# Side-chain preferences of a nanobody against a DUF1659 protein

## The starting design and its pose

The starting design was a 126-residue nanobody (VHH) modelled against a DUF1659 domain-containing protein from Limosilactobacillus.

Target sequence: MSMTQKFKTAKIQLTLVGEKHPKGAKHILNNVTETISEEQFSLLSSVMETLTGEKVTNANVIETQSIVMD

Starting design: QVQLVETGGGLVQPGGSLRLSCTASGFTLSNYDTRWVRQAPGKGLEWLSGIDGRSGDTTYADSVKGRFTISRDNAKNTLYLQMNSLQPDDTAVYFCAALREIPLLGPDEYIVKFYWGQGTQVTVSS

The predicted pose of the binder on its target:
């Protein structure tokens, strides 16, 4: 019997802060790949900031893995 | 499958012009807020121009206002950036992006649909 952890899904959560959301607003990008490049993340952050007029202050990647028993 | 593809980059002399294209597959571009951004060598990303998905209103960064024109052809599902009076400081990788926000139940939570291209290189050099 062996146990394997396999990637299932991931999401990115950005927190943006500004006058409309002084305590932060959470923006969730679902179904991301296991890795995101620095360029892709920078683009996401830049576009989000221009759209909202707010600043990205925090970002998290949340990964879900399946446990598979053979 | 969902894709954005930029074309039209290349080498151009100072004072020259280029037109970039960004074609969307798998989704309708006019339902999204769309943007052109660029990244110069060793620099961060710079927002350049955008079109509001609903109103069609266009906006420009001060650095490109009067030189660059954003447009969209909905029948071709394609976003354009006409770049005139190019200078060496315009040398960068240019990206298009499409973004749509969907509010959740909480007032401070959103789902984001975000698509971006691989970028196209523009080089302005003698």
């Amino acid at each position: 019997m062996s146990m394997t952890q396999k990637f299932k899904t991931a999401k990115i959560q950005l927190t943006l802060v500004g006058e409309k959301h002084p305590k932060g607003a959470k923006h969730i990008l679902n179904n991301v790949t296991e890795t995101i490049s620095e360029e892709q993340f920078s683009l996401l952050s830049s576009v989000m900031e221009t759209l909202t007029g707010e600043k990205v202050t925090n970002a998290n990647v949340i990964e879900t893995q399946s446990i598979v028993m053979d | 499958q969902v894709q954005l593809v930029e074309t039209g980059g290349g080498l151009v002399q100072p004072g020259g012009s280029l037109r970039l294209s960004c074609t969307a597959s798998g989704f309708t571009l006019s339902n999204y807020d769309t943007r052109w951004v660029r990244q110069a060598p060793g620099k961060g990303l710079e927002w350049l121009s955008g079109i509001d998905g609903r109103s069609g209103d266009t906006t420009y960064a001060d650095s490109v206002k009067g030189r660059f024109t954003i447009s969209r052809d909905n029948a071709k599902n394609t976003l354009y950036l006409q770049m005139n009076s190019l200078q060496p400081d315009d040398t960068a990788v240019y990206f298009c992006a499409a973004l749509r926000e969907i509010p959740l139940l909480g007032p401070d939570e959103y789902i984001v649909k975000f698509y971006w291209g691989q970028g196209t290189q523009v080089t302005v050099s003698s």

Every structure and effect on binding described here was computed, not measured. Numbering is sequential along each chain and follows no antibody scheme.

The binder's CDR3 lay alongside a target strand, with backbone hydrogen bonds from Asp108, Tyr110 and Val112 to the target's Lys26–Ile28 segment. A largely nonpolar helical surface, spanning target Leu43 to Leu51, was covered by Leu99 and Phe114 of CDR3, Arg35 of CDR1, and framework residues Leu45, Trp47 and Trp116. Each trial was compared with the parent, meaning the best design up to that point.

## The paired strand and CDR1

In trial 1, Y110V was predicted to be very harmful. Binder Tyr110 had rested against target His27 while its backbone bonded to Lys26 and Ile28. The valine variant could not be placed reliably, suggesting that a small strand-favoring residue could not replace the ring.

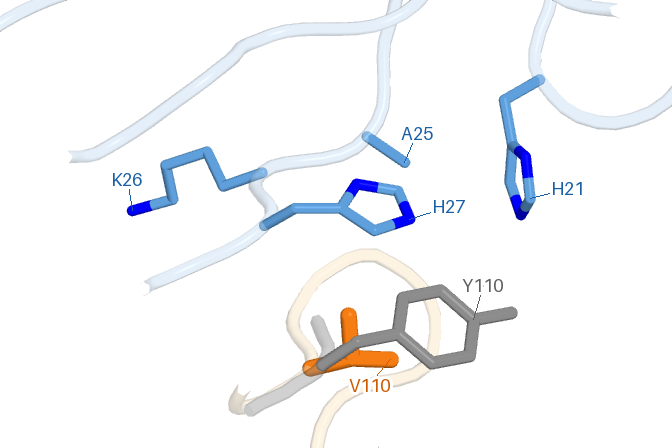
Y110V near target His21, Ala25, Lys26 and His27, with the old side chain gray, the new one orange and target residues blue. Here and below, any dashes link polar atoms that lie close in one sampled model; the text follows the consensus of the predictions, so the two can differ.

Trial 2 tested Y110H, which was predicted to be harmful. The pose was again uncertain. The smaller penalty may mean that histidine's ring partly imitated tyrosine against target His27.

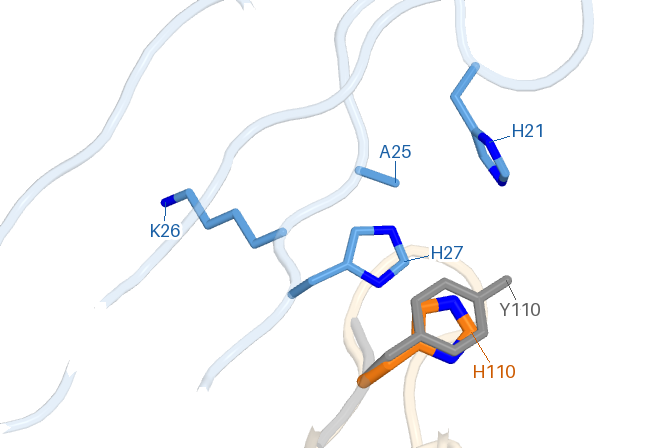
Y110H near target His21, Ala25, Lys26 and His27.

R35Y, in trial 3, was predicted to be harmless but brought no gain. This CDR1 position traded contact with target Leu51 for Val47, and binder Leu45 lost touch with target Ser46. Arginine was retained.

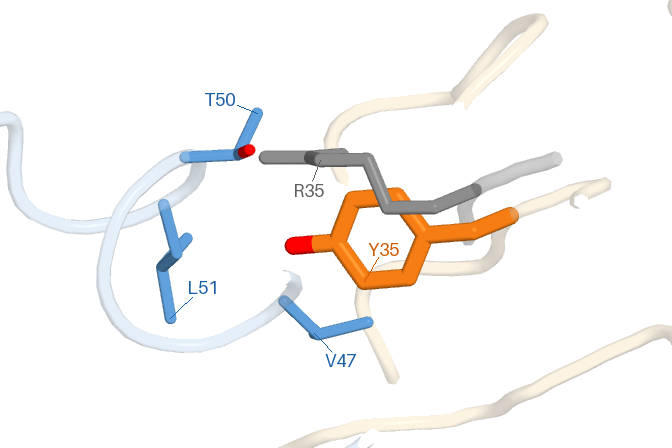
R35Y beside target Val47, Thr50 and Leu51.

For D33E in trial 4, the prediction was neutral. Binder Asp33 had no consistent partner, whereas the longer glutamate reached target Leu51. A charged group probably gained little from that nonpolar neighbor, and the parent was unchanged.

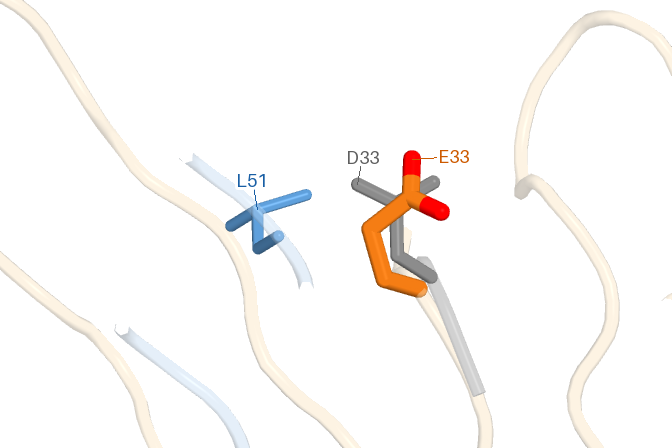
D33E beside target Leu51.

## CDR3 across the strand and helical surface

Trial 5 combined E101H+F114A and was predicted to be severely harmful. Binder Glu101 had hydrogen-bonded to target His27, and binder Phe114 had covered target Leu44 and Val47. No dependable pose remained, and the separate effects could not be distinguished.

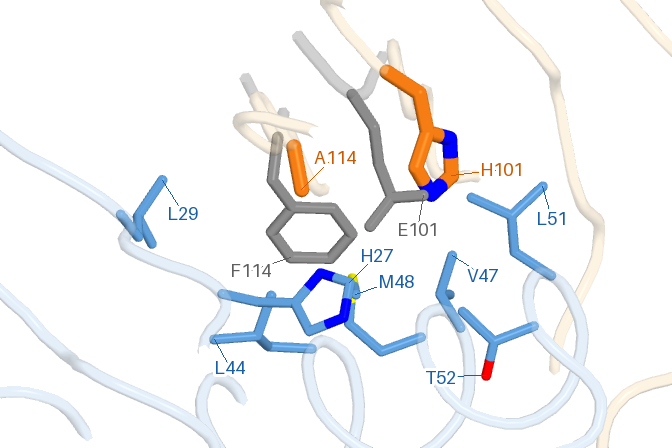
E101H+F114A laid onto the parent's pose, with target residues including His27, Leu44 and Val47.

D108F+F114A, in trial 6, was also predicted to be very harmful. Binder Asp108 had touched target Ala25 and bonded to the Lys26 backbone, but the variant's placement was uncertain. The shared F114A suggested a cost to uncovering the helical surface, although it was never tested alone.

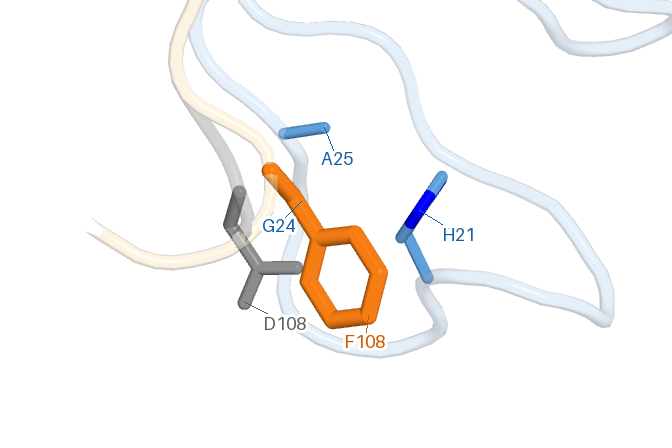
D108F near target His21, Gly24 and Ala25.

In trial 7, E101M+I111E was predicted to be helpful. At binder position 101, methionine replaced the hydrogen bond to target His27 with packing against His27, Leu51 and Thr52. At position 111, glutamate exchanged isoleucine's contact with target Ile28 for a hydrogen bond to Asn30. A flexible nonpolar chain beside leucine and a carboxylate beside an amide were both plausible matches, so neither could take sole credit. Both were carried forward.

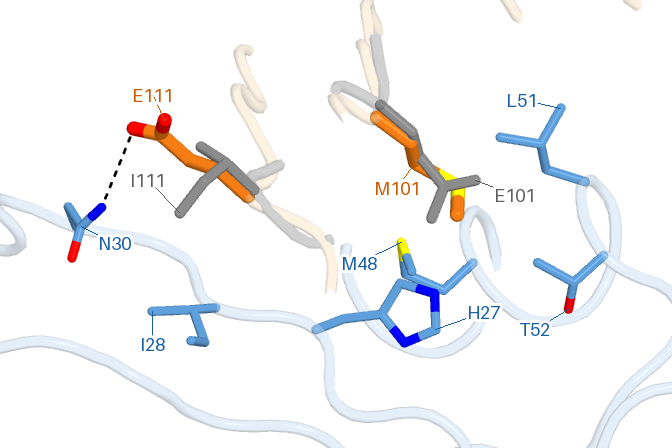
E101M+I111E with target His27, Ile28, Asn30, Met48, Leu51 and Thr52.

Trial 8, L99I+I102E, was predicted to make essentially no difference. Like leucine, binder Ile99 met target Val47, Met48 and Leu51, while binder position 102 had no lasting contact in either form. Neither substitution was kept.

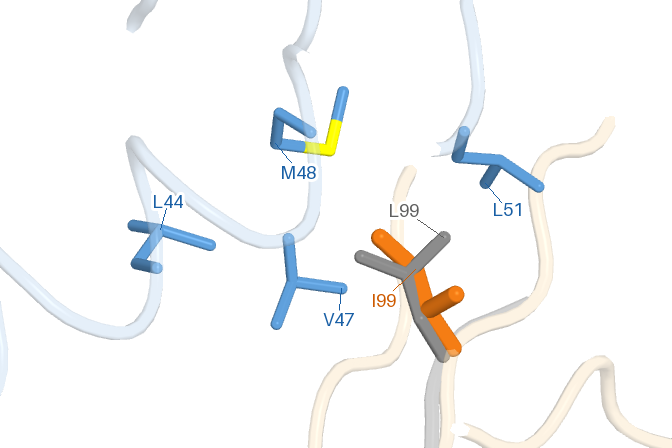
L99I facing target Leu44, Val47, Met48 and Leu51.

L99P followed in trial 9 and was predicted to be helpful. Proline stayed against target Val47 and Leu51 but no longer reached Met48, so contacts did not explain the gain. Its ring may have restrained CDR3 in a suitable shape while remaining nonpolar. This variant became the parent.

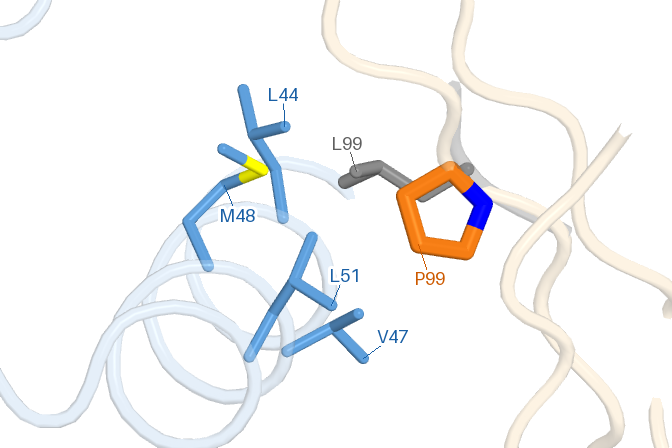
L99P facing target Leu44, Val47, Met48 and Leu51.

The prediction for E111T, in trial 10, was strongly harmful. Binder Glu111 had hydrogen-bonded to target Asn30, and the variant had no reliable pose. Threonine may have been too short for that bond and too polar to pack on target Ile28 as isoleucine once had.

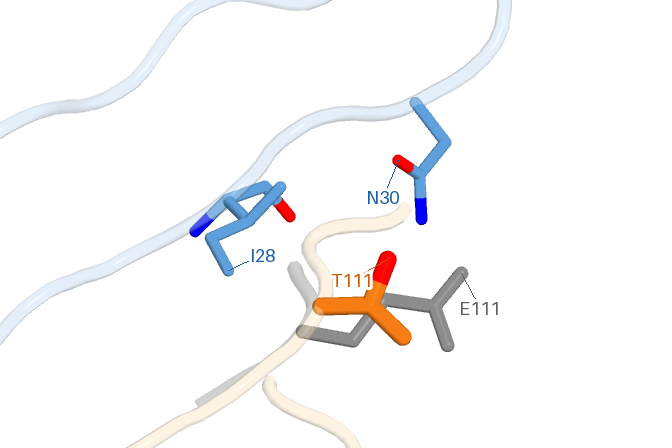
E111T laid onto the parent's pose, beside target Ile28 and Asn30.

Trial 11 introduced P99E, predicted to be very harmful. Binder Pro99 had sat on target Val47 and Leu51, and the new complex could not be modelled with confidence. Since leucine, isoleucine and proline were all accommodated, a charge on this hydrophobic patch was the likely problem.

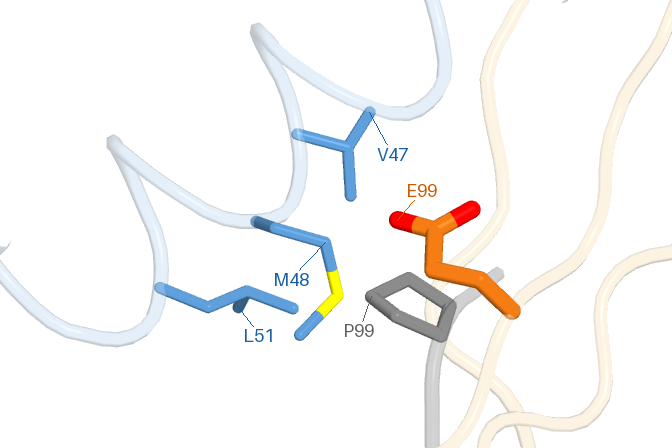
P99E near target Val47, Met48 and Leu51.

## CDR1 and the strand-facing segment

In trial 12, R35Y was applied to the current parent and was predicted to be highly harmful. Binder Arg35 had only grazed target Val47 and Leu51, yet its replacement left the pose uncertain. Those contacts did not explain the contrast with trial 3, and the altered CDR3 may have left less room for a ring.

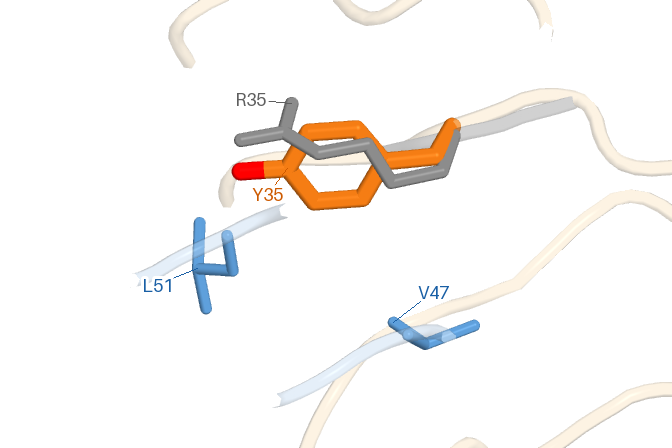
R35Y laid onto the parent's pose, beside target Val47 and Leu51.

D108E+E109W, in trial 13, was predicted to be harmful. Binder Glu108 preserved the contacts with target His21 and Ala25 and the backbone bond to Lys26. Binder Trp109 lay against target Lys26 and Ile28, but glutamate's salt bridge to Lys26 was gone. The packing may not have repaid the lost charge pair, though D108E could also have contributed.

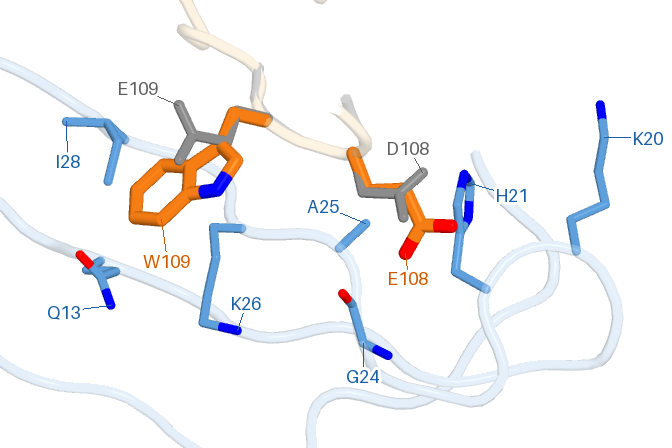
D108E+E109W with target residues including His21, Ala25, Lys26 and Ile28.

Trial 14 tested V112S, with a strongly harmful predicted effect. Serine kept the backbone bond to target Ile28 and the contact with Leu29, but lost Met48 and hydrogen-bonded to His27 where valine had packed against it. Nonpolar bulk appeared to matter more here than an added polar bond.

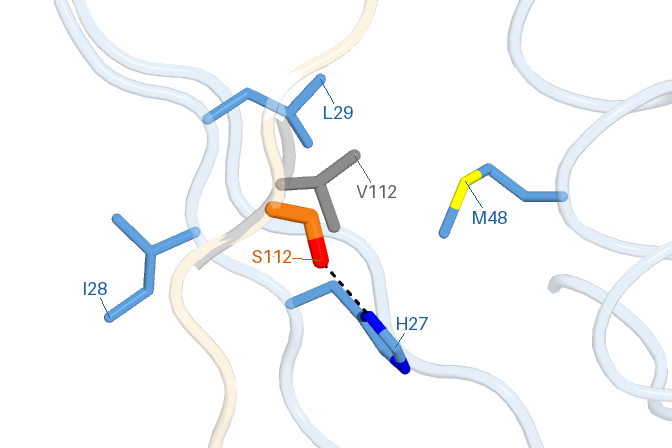
V112S among target His27, Ile28, Leu29 and Met48.

Y110Q, in trial 15, was predicted to be very harmful. Glutamine retained the backbone bonds to target Lys26 and Ile28 and still touched His27, while binder Asp108 lost contact with target His21. This modest change hardly explained so large a penalty. Together with the valine and histidine results, it suggested a need for tyrosine's broad aromatic face.

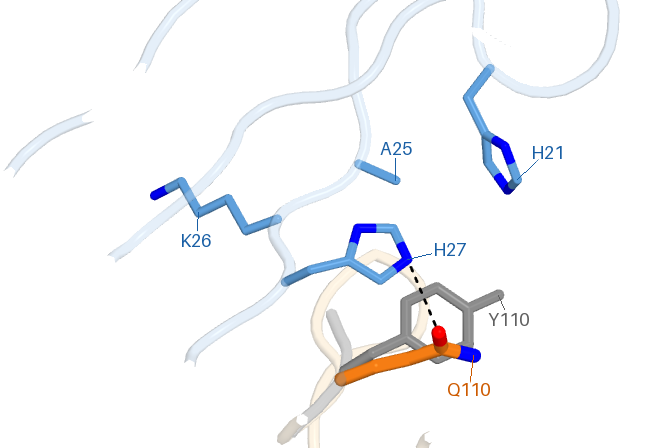
Y110Q near target His21, Ala25, Lys26 and His27.

In trial 16, R35F+D108E was predicted to be severely harmful. Binder Phe35 settled against target Val47 and Leu51, which arginine had only brushed, and binder Glu108 kept aspartate's contacts. The contacts thus offered no explanation. Trial 12 hinted that this parent disfavored a ring at position 35, but neither substitution was isolated.

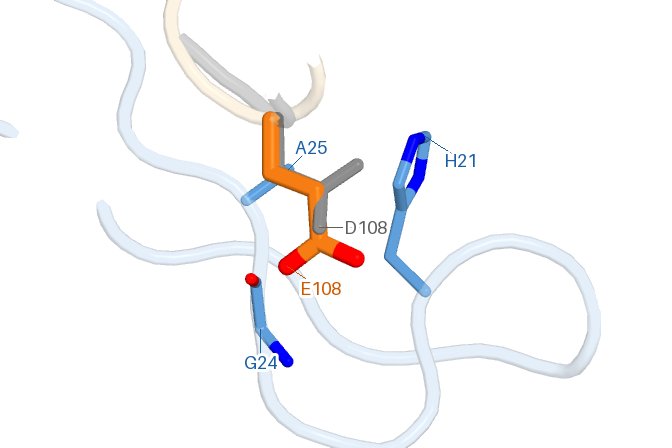
D108E near target His21, Gly24 and Ala25.

Trial 17 paired P99L+D108L and was predicted to be very harmful. Binder Leu99 regained target Met48, and binder Leu108 kept aspartate's contacts. Elsewhere, binder Arg35 packed against target Leu51, and binder Glu109 lost its salt bridge to target Lys26. Reversing trial 9 probably accounted for part of the cost, and the broken charge pair may have added to it.

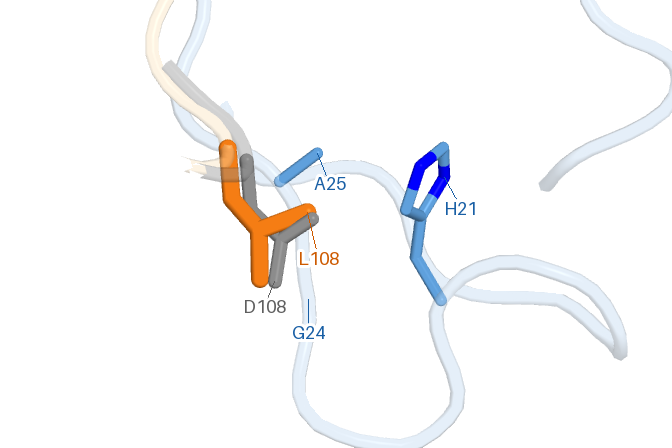
D108L near target His21, Gly24 and Ala25.

## The interface as a whole

The best design was the trial 9 variant, carrying L99P+E101M+I111E. Its predicted binding was far better than that of the starting design, and its interface was modelled with moderate confidence.

Final design: QVQLVETGGGLVQPGGSLRLSCTASGFTLSNYDTRWVRQAPGKGLEWLSGIDGRSGDTTYADSVKGRFTISRDNAKNTLYLQMNSLQPDDTAVYFCAAPRMIPLLGPDEYEVKFYWGQGTQVTVSS

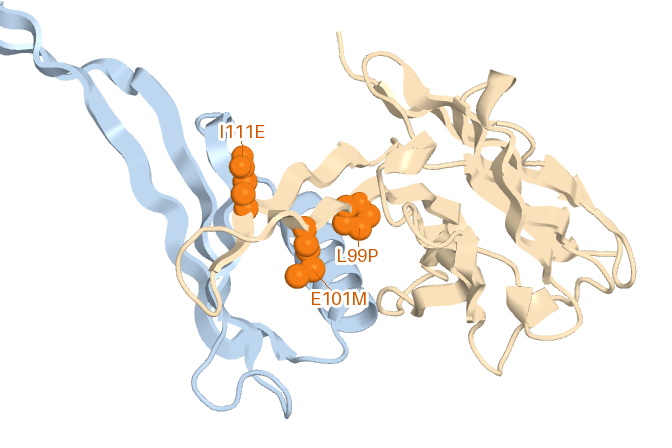
The final complex, with the target pale blue, the binder pale orange and the side chains changed by L99P+E101M+I111E as orange spheres.

Along the target strand, the predictions favored backbone pairing through binder positions 108, 110 and 112, supported by tyrosine at 110 and nonpolar valine at 112. They favored glutamate at 111 facing target Asn30. Less certainly, because these positions changed only in paired substitutions, they favored aspartate at 108 and glutamate at 109, the latter facing target Lys26.

Over the helical surface, the predictions favored nonpolar binder residues: proline at 99 and, on evidence from paired substitutions, methionine at 101 and phenylalanine at 114. Framework Val37, Leu45, Trp47 and Trp116 extended this cover but were never varied. The binder changes to avoid were an acidic residue at 99, smaller or more polar residues at 110 and 112, threonine at 111, probably alanine at 114, and, with the final CDR3, an aromatic ring at 35.